User: The target is the HicB-like antitoxin of toxin-antitoxin system domain-containing protein from Lactobacillaceae.

Target sequence: MGNIRIYPVIITKNDNDTVPYFVEIPALDGYTQGTDIPDAITNARDYIGLVLMDKLDSKEPLPRSIFKTPKIKDAIVNLIDVDVDKYKKEHDMKKVKKTVMIPNYLNEKGNEAGLNFSELLTKAVEKAVKA

Starting minibinder: SEIARLQQLALLVVEAFKVQHKIIQMKLAEARENGFPEDSEEIQFLKKQKEIGDENSDGRMKEIWRQIQELQAAQQ

Structure prediction before any mutation:
Amino acid sequence: MGNIRIYPVIITKNDNDTVPYFVEIPALDGYTQGTDIPDAITNARDYIGLVLMDKLDSKEPLPRSIFKTPKIKDAIVNLIDVDVDKYKKEHDMKKVKKTVMIPNYLNEKGNEAGLNFSELLTKAVEKAVKA
Amino acid sequence: SEIARLQQLALLVVEAFKVQHKIIQMKLAEARENGFPEDSEEIQFLKKQKEIGDENSDGRMKEIWRQIQELQAAQQ
Repeated sequence: MGNIRIYPVIITKNDNDTVPYFVEIPALDGYTQGTDIPDAITNARDYIGLVLMDKLDSKEPLPRSIFKTPKIKDAIVNLIDVDVDKYKKEHDMKKVKKTVMIPNYLNEKGNEAGLNFSELLTKAVEKAVKA
Repeated sequence: SEIARLQQLALLVVEAFKVQHKIIQMKLAEARENGFPEDSEEIQFLKKQKEIGDENSDGRMKEIWRQIQELQAAQQ
């Protein structure tokens, strides 16, 4: 079951900034930015995901969702949802043990070459899931 | 006062940046300890988030200080 949180984000544009879209996330006292509105929303979702995942990993309570979208002059106020459990699964860097079988001659050659089998497997899986 | 509000905002932005930076650095350290290579997708994602945070902190602090300077000049 997902652990969904929803927070308002406030996006303002300042043409004087090198990255023109500034994002405030009041529920988390957070800030980010974007080169355009889609980038700002993406970065906001990523900021929220990182903070909530860290709180979940630290066993801290997640701030409750906020559904209010205050009207602010010259700003875009958007509700952004994050499924924290899904986000954690997609960004979980904890190692798991995987028992695999390889031909012994490759095991011996790999050990002689100093190969990191875990690293090779990780790269191979990363490539395969993109295909 | 508006200057006092902006000064307080500057402090809050600095604190928020410190929190984000700490989270990213802890996640980078965890990935490196777990043997993820530097070209892995997750390490590259975290490096991008660090870059975004660093650029955002610089830009927002400059804008806050610019507004403070304008208000101080208007008081003269």

Model: Every structure here, and every rise, fall or lack of change in affinity, is computed rather than measured.

User: Binder K27, in helix 1, rests against target M53 and forms a salt bridge with target D57. What does K27F do?

Model: Predicted affinity decreases, and the variant cannot be placed reliably on the target. Phenylalanine has no charge to offer D57, which may matter in this design. The starting sequence remains the incumbent.

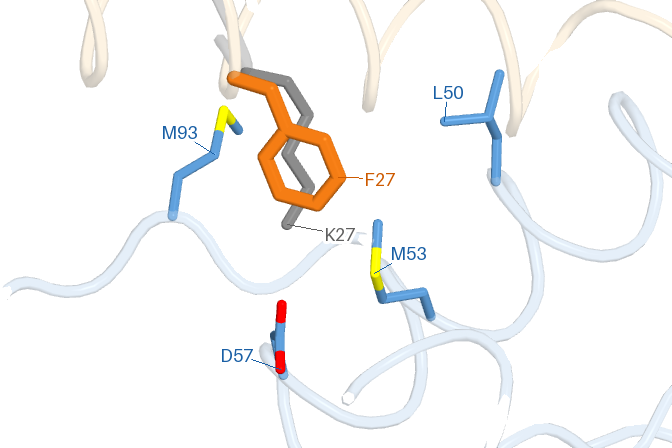
K27F overlaid on the earlier pose near target M53 and D57, with the old side chain gray, the new one orange and target residues blue. Only one of the repeated predictions is pictured each time, with dashes for its possible hydrogen bonds; the description keeps to bonds found in a majority of the models.

User: Binder N34, at the end of helix 1, hydrogen-bonds to the backbone of target M93 and, through its own backbone, to target K95. What about N34Y?

Model: It decreases predicted affinity and leaves the binding geometry uncertain. A bulky ring probably cannot reproduce the short amide's bond to this target loop, so N34 stays.

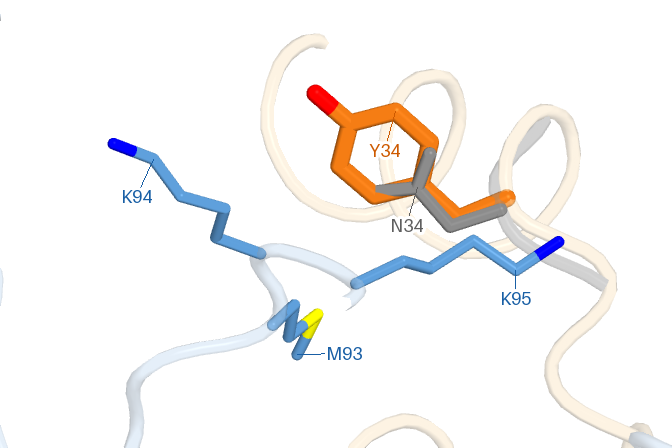
N34Y beside target M93, K94 and K95.

User: Binder I23, in helix 1, lies against target V51 and D54. How does I23A fare?

Model: Predicted affinity decreases, with no dependable model of the complex. Alanine is likely too small to cover V51 as isoleucine does. I23 is kept.

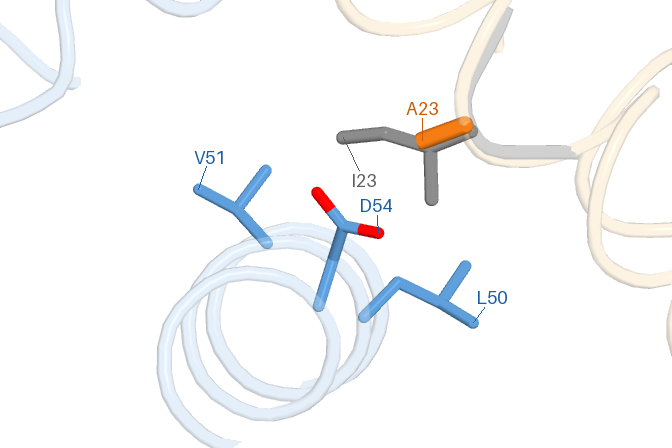
I23A superimposed on the earlier pose, with target L50, V51 and D54.

User: In helix 2, binder F45 contacts target D46, L50 and H91. What happens with F45E?

Model: The variant shows a decrease in predicted affinity, and its position is unresolved. Glutamate would replace a broad nonpolar surface with a negative charge near D46, plausibly a double penalty. F45 stays.

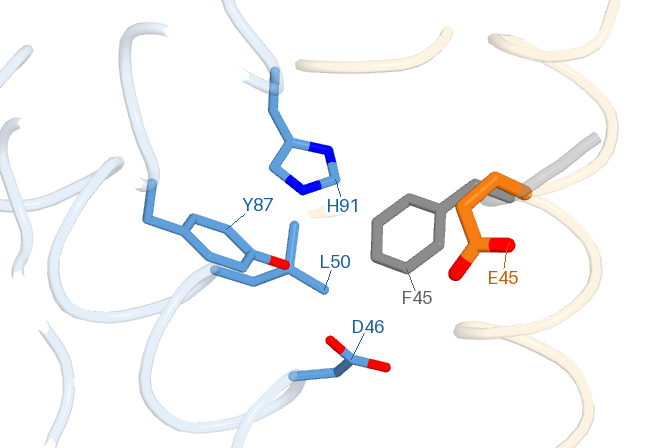
F45E overlaid on the earlier pose, among target D46, L50, Y87 and H91.

User: Binder P37, in the loop between the helices, touches target E119. And P37N?

Model: Predicted affinity decreases, and no trustworthy arrangement emerges. Proline restricts the backbone, so asparagine may loosen a loop that meets the target. The incumbent is unchanged.

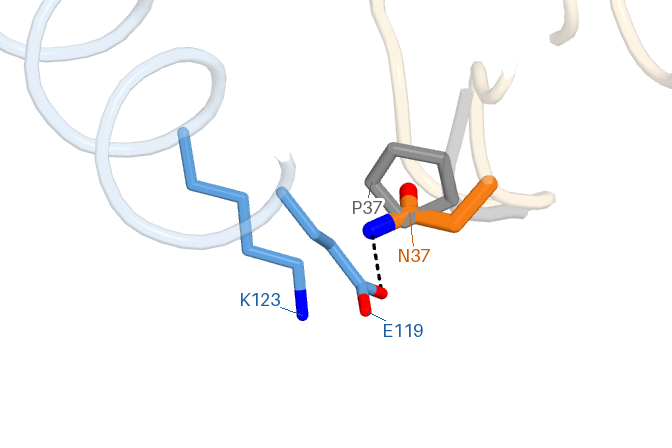
P37N near target E119 and K123.

User: Binder R60, in helix 2, leans on F22 in a target strand. What does R60Q give?

Model: A decrease in predicted affinity, without a reliable docking geometry. Arginine can lie favorably across an aromatic ring, and the shorter, neutral glutamine may supply less in this setting. The variant is set aside.

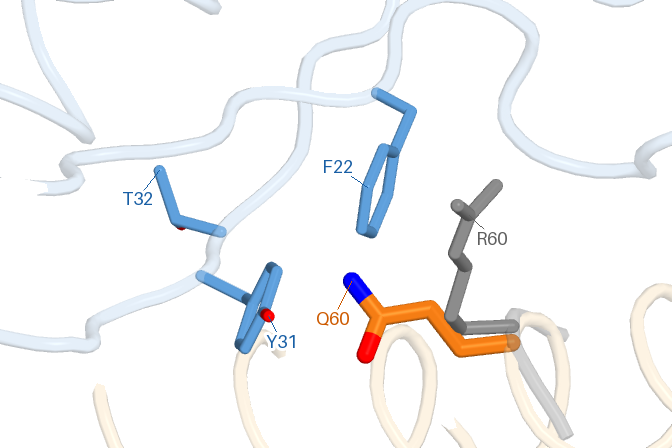
R60Q superimposed on the earlier pose, beside target F22, Y31 and T32.

User: Suppose V19R and R60Q come together. Binder V19, in helix 1, has no consistent target contact, while R60 touches target F22.

Model: Predicted affinity increases, making this the incumbent. R19 hydrogen-bonds to the backbone of target D29 and Q60 still touches F22, though binder N56 loses its contact with that ring. Since R60Q alone is unfavorable, the long arginine's new bond is a plausible source of the gain. V19R is never tested alone, however, so the mutations may depend on each other.

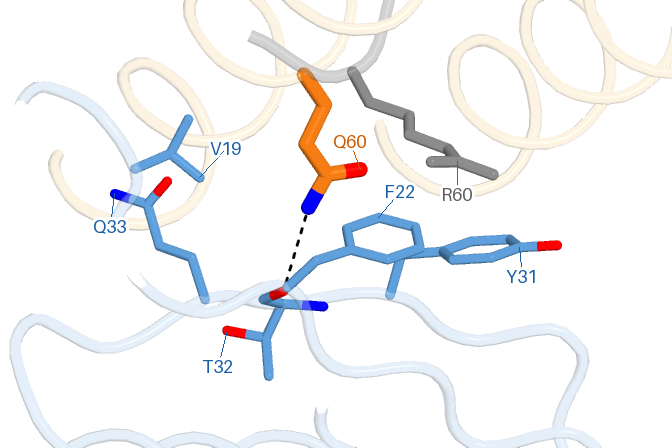
R60Q with target V19, F22, Y31, T32 and Q33.

User: In this incumbent, binder K27 touches target M53 and M93 and pairs with D57. What does K27F do here?

Model: Predicted affinity decreases sharply, and the placement is doubtful. Removing the positive partner of D57 is again a possible cause. K27 is retained.

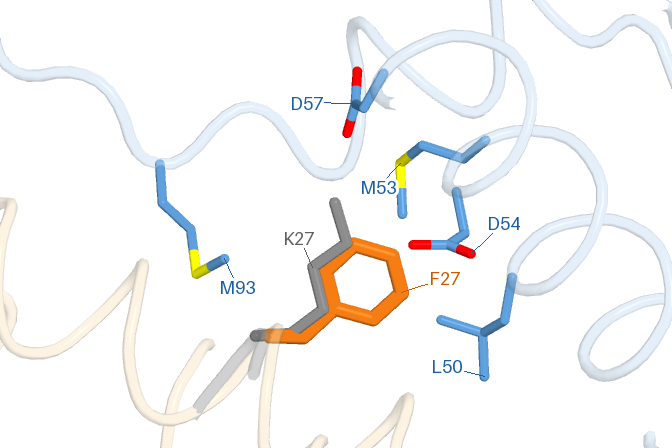
K27F overlaid on the earlier pose, near target M53, D54, D57 and M93.

User: What about N34F with G59M? Binder N34 hydrogen-bonds to target M93 and K95, and binder G59, in helix 2, only grazes target V19.

Model: The pair brings a large decrease in predicted affinity and no credible bound structure. Losing the amide would fit the N34Y result, but methionine could also crowd the target where glycine leaves room. Their effects cannot be separated, and neither is kept.

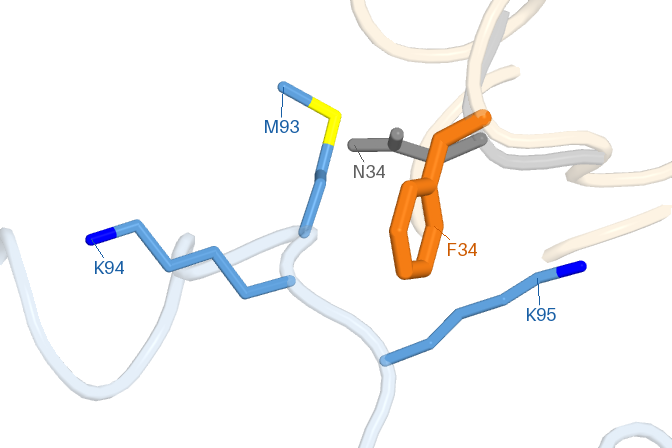
N34F superimposed on the earlier pose, beside target M93, K94 and K95.

User: Binder F36, in the loop, contacts target M93. Binder E41, in helix 2, forms a salt bridge with target K130 and a backbone hydrogen bond with target E126, whose like charge is close. How do F36K and E41D fare together?

Model: Predicted affinity decreases greatly, and where the binder sits is unclear. Lysine may be a poor partner for nonpolar M93, and aspartate may fall short of K130. Either or both could be responsible, and both are dropped.

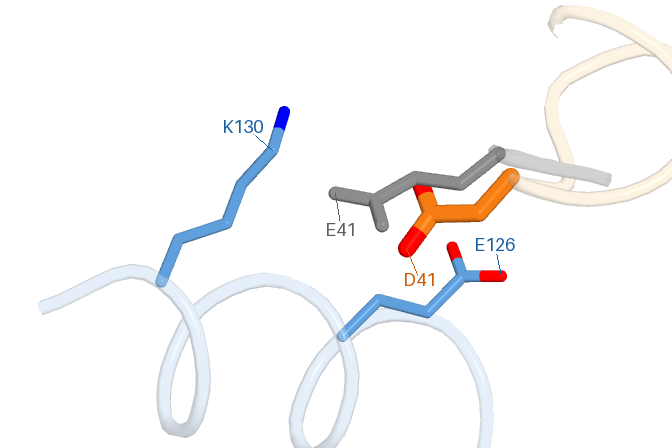
E41D overlaid on the earlier pose, with target E126 and K130.

User: Binder N56, in helix 2, sits against target T32 and Q33. What does N56S do?

Model: It increases predicted affinity. S56 keeps those contacts and adds a hydrogen bond to the T32 backbone. The short hydroxyl side chain seems to fit this strand better than the larger amide. This variant becomes the incumbent.

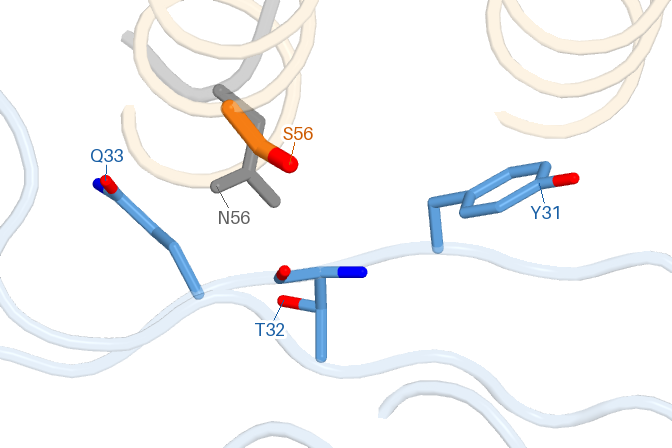
N56S beside target Y31, T32 and Q33.

User: Farther along helix 2, binder E63 touches target F22. And E63W?

Model: Predicted affinity is essentially unchanged. W63 lies against target N14 instead, and binder L46 picks up a contact with target M93. The large ring appears to trade one contact for another, so E63 stays.

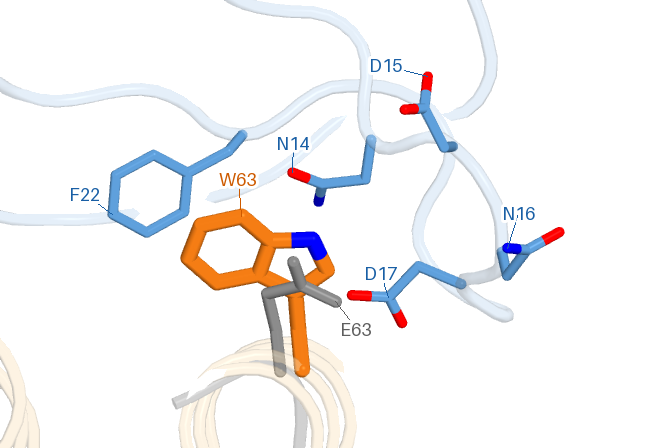
E63W near target N14, D15, N16, D17 and F22.

User: Binder M26, in helix 1, just brushes target D54. What happens with M26K?

Model: Predicted affinity increases. K26 forms a salt bridge with D54, while binder P37 loses a contact with target K123. Lysine has a reach similar to methionine's but ends in a positive charge, which likely suits this acidic stretch of target helix. M26K joins the incumbent.

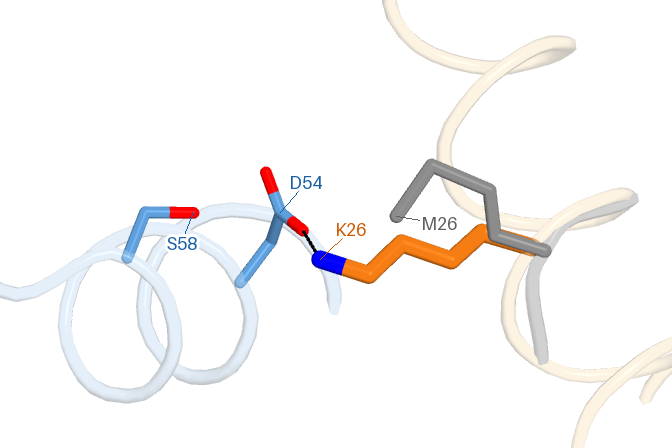
M26K with target D54 and S58.

User: Binder V13, in helix 1, rests on target Y31. How does V13I compare?

Model: Predicted affinity holds about level. I13 meets the same ring, and binder Q60 loses a hydrogen bond that it makes to the target T32 backbone in the incumbent. The extra carbon apparently adds little, and V13 is retained.

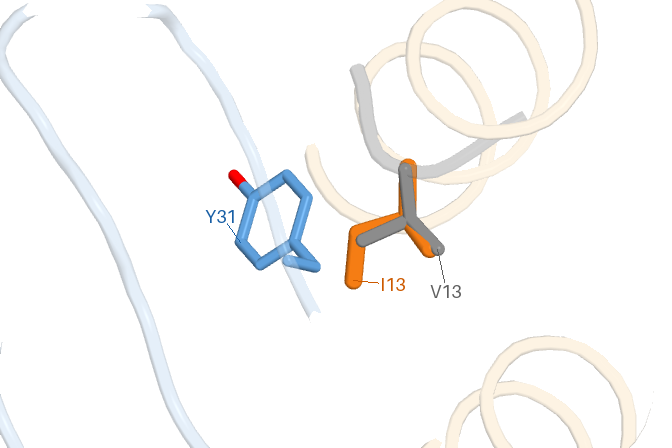
V13I beside target Y31.

User: Binder K27 still contacts target M53 and M93 and pairs with D57. What does K27F do in the current incumbent?

Model: This time predicted affinity hardly changes. F27 lies against target L50, M53 and D54, and binder K26 gains a salt bridge with D57. Binder E55 also hydrogen-bonds to target Q33. On the other hand, binder E30 nears the like charge of D57, and binder D39 and E41 lose their salt bridges to target K123 and K130.

K26, absent from the earlier K27F variants, may make the mutation tolerable by taking over D57, although N56S is also new since then. With no net gain, K27 stays.

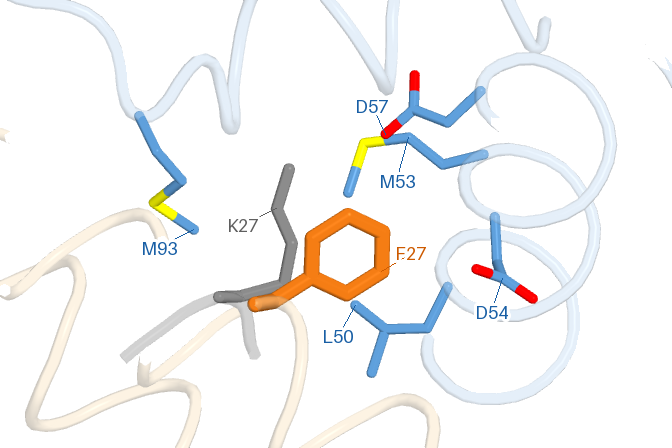
K27F among target L50, M53, D54, D57 and M93.

User: Binder Q20, in helix 1, touches target Y47. What about Q20F?

Model: Predicted affinity increases, and the variant becomes the incumbent. F20 contacts both Y47 and L50 on the target. Binder I24 and F45 also gain contacts with L50, while binder Q49 loses one with target D46. An aromatic ring probably suits this nonpolar patch better than a polar amide and helps its neighbors close around L50.

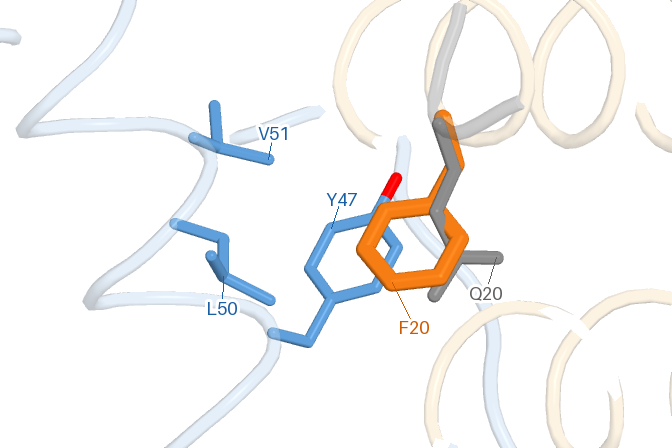
Q20F with target Y47, L50 and V51.

User: Which design is best overall?

Model: That incumbent, which carries V19R, Q20F, M26K, N56S and R60Q. Its predicted affinity is far above that of the starting design, and its interface is modelled with confidence.

Final sequence: SEIARLQQLALLVVEAFKRFHKIIQKKLAEARENGFPEDSEEIQFLKKQKEIGDESSDGQMKEIWRQIQELQAAQQ

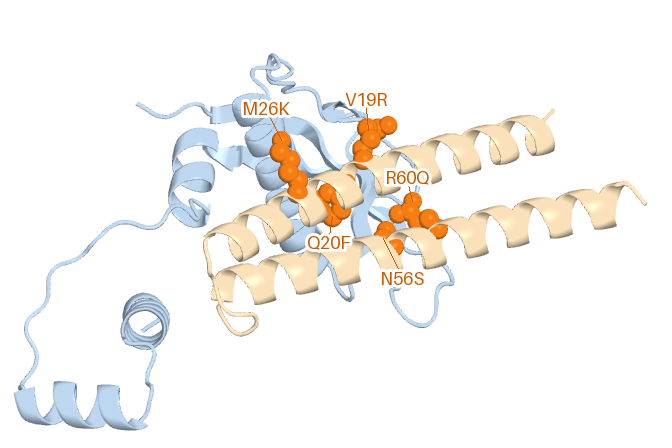
The whole final complex, with the target pale blue, the binder pale orange and side chains that differ from the start as orange spheres.

User: What does this target want from a binder?

Model: The predictions favor substantial nonpolar side chains over the target helix bearing Y47, L50 and V51, supplied by binder F20, I23, I24 and F45. At that helix's acidic end, they favor lysines: binder K26 pairs with target D54, and K27 lies against target M53 and M93, although its salt bridge to D57 is absent from the final model.

Along the target's strands, the favored combination is a small hydroxyl at binder position 56 for the T32 backbone, with R19 reaching the D29 backbone and Q60 beside F22. Binder V13, A16 and F17 cover target Y31, and enlarging position 13 or 63 brings no predicted benefit.

Around the binder's loop, the predictions favor keeping N34 and P37. Binder F36 against target M93 and binder E41 opposite target K130 also look worth preserving, though they are only changed together.

The changes they disfavor are alanine at binder position 23, glutamate at 45, aromatic rings at 34 and asparagine at 37. R60Q without V19R and K27F without K26 also lower predicted affinity, so a mutation's value here can depend on the rest of the binder.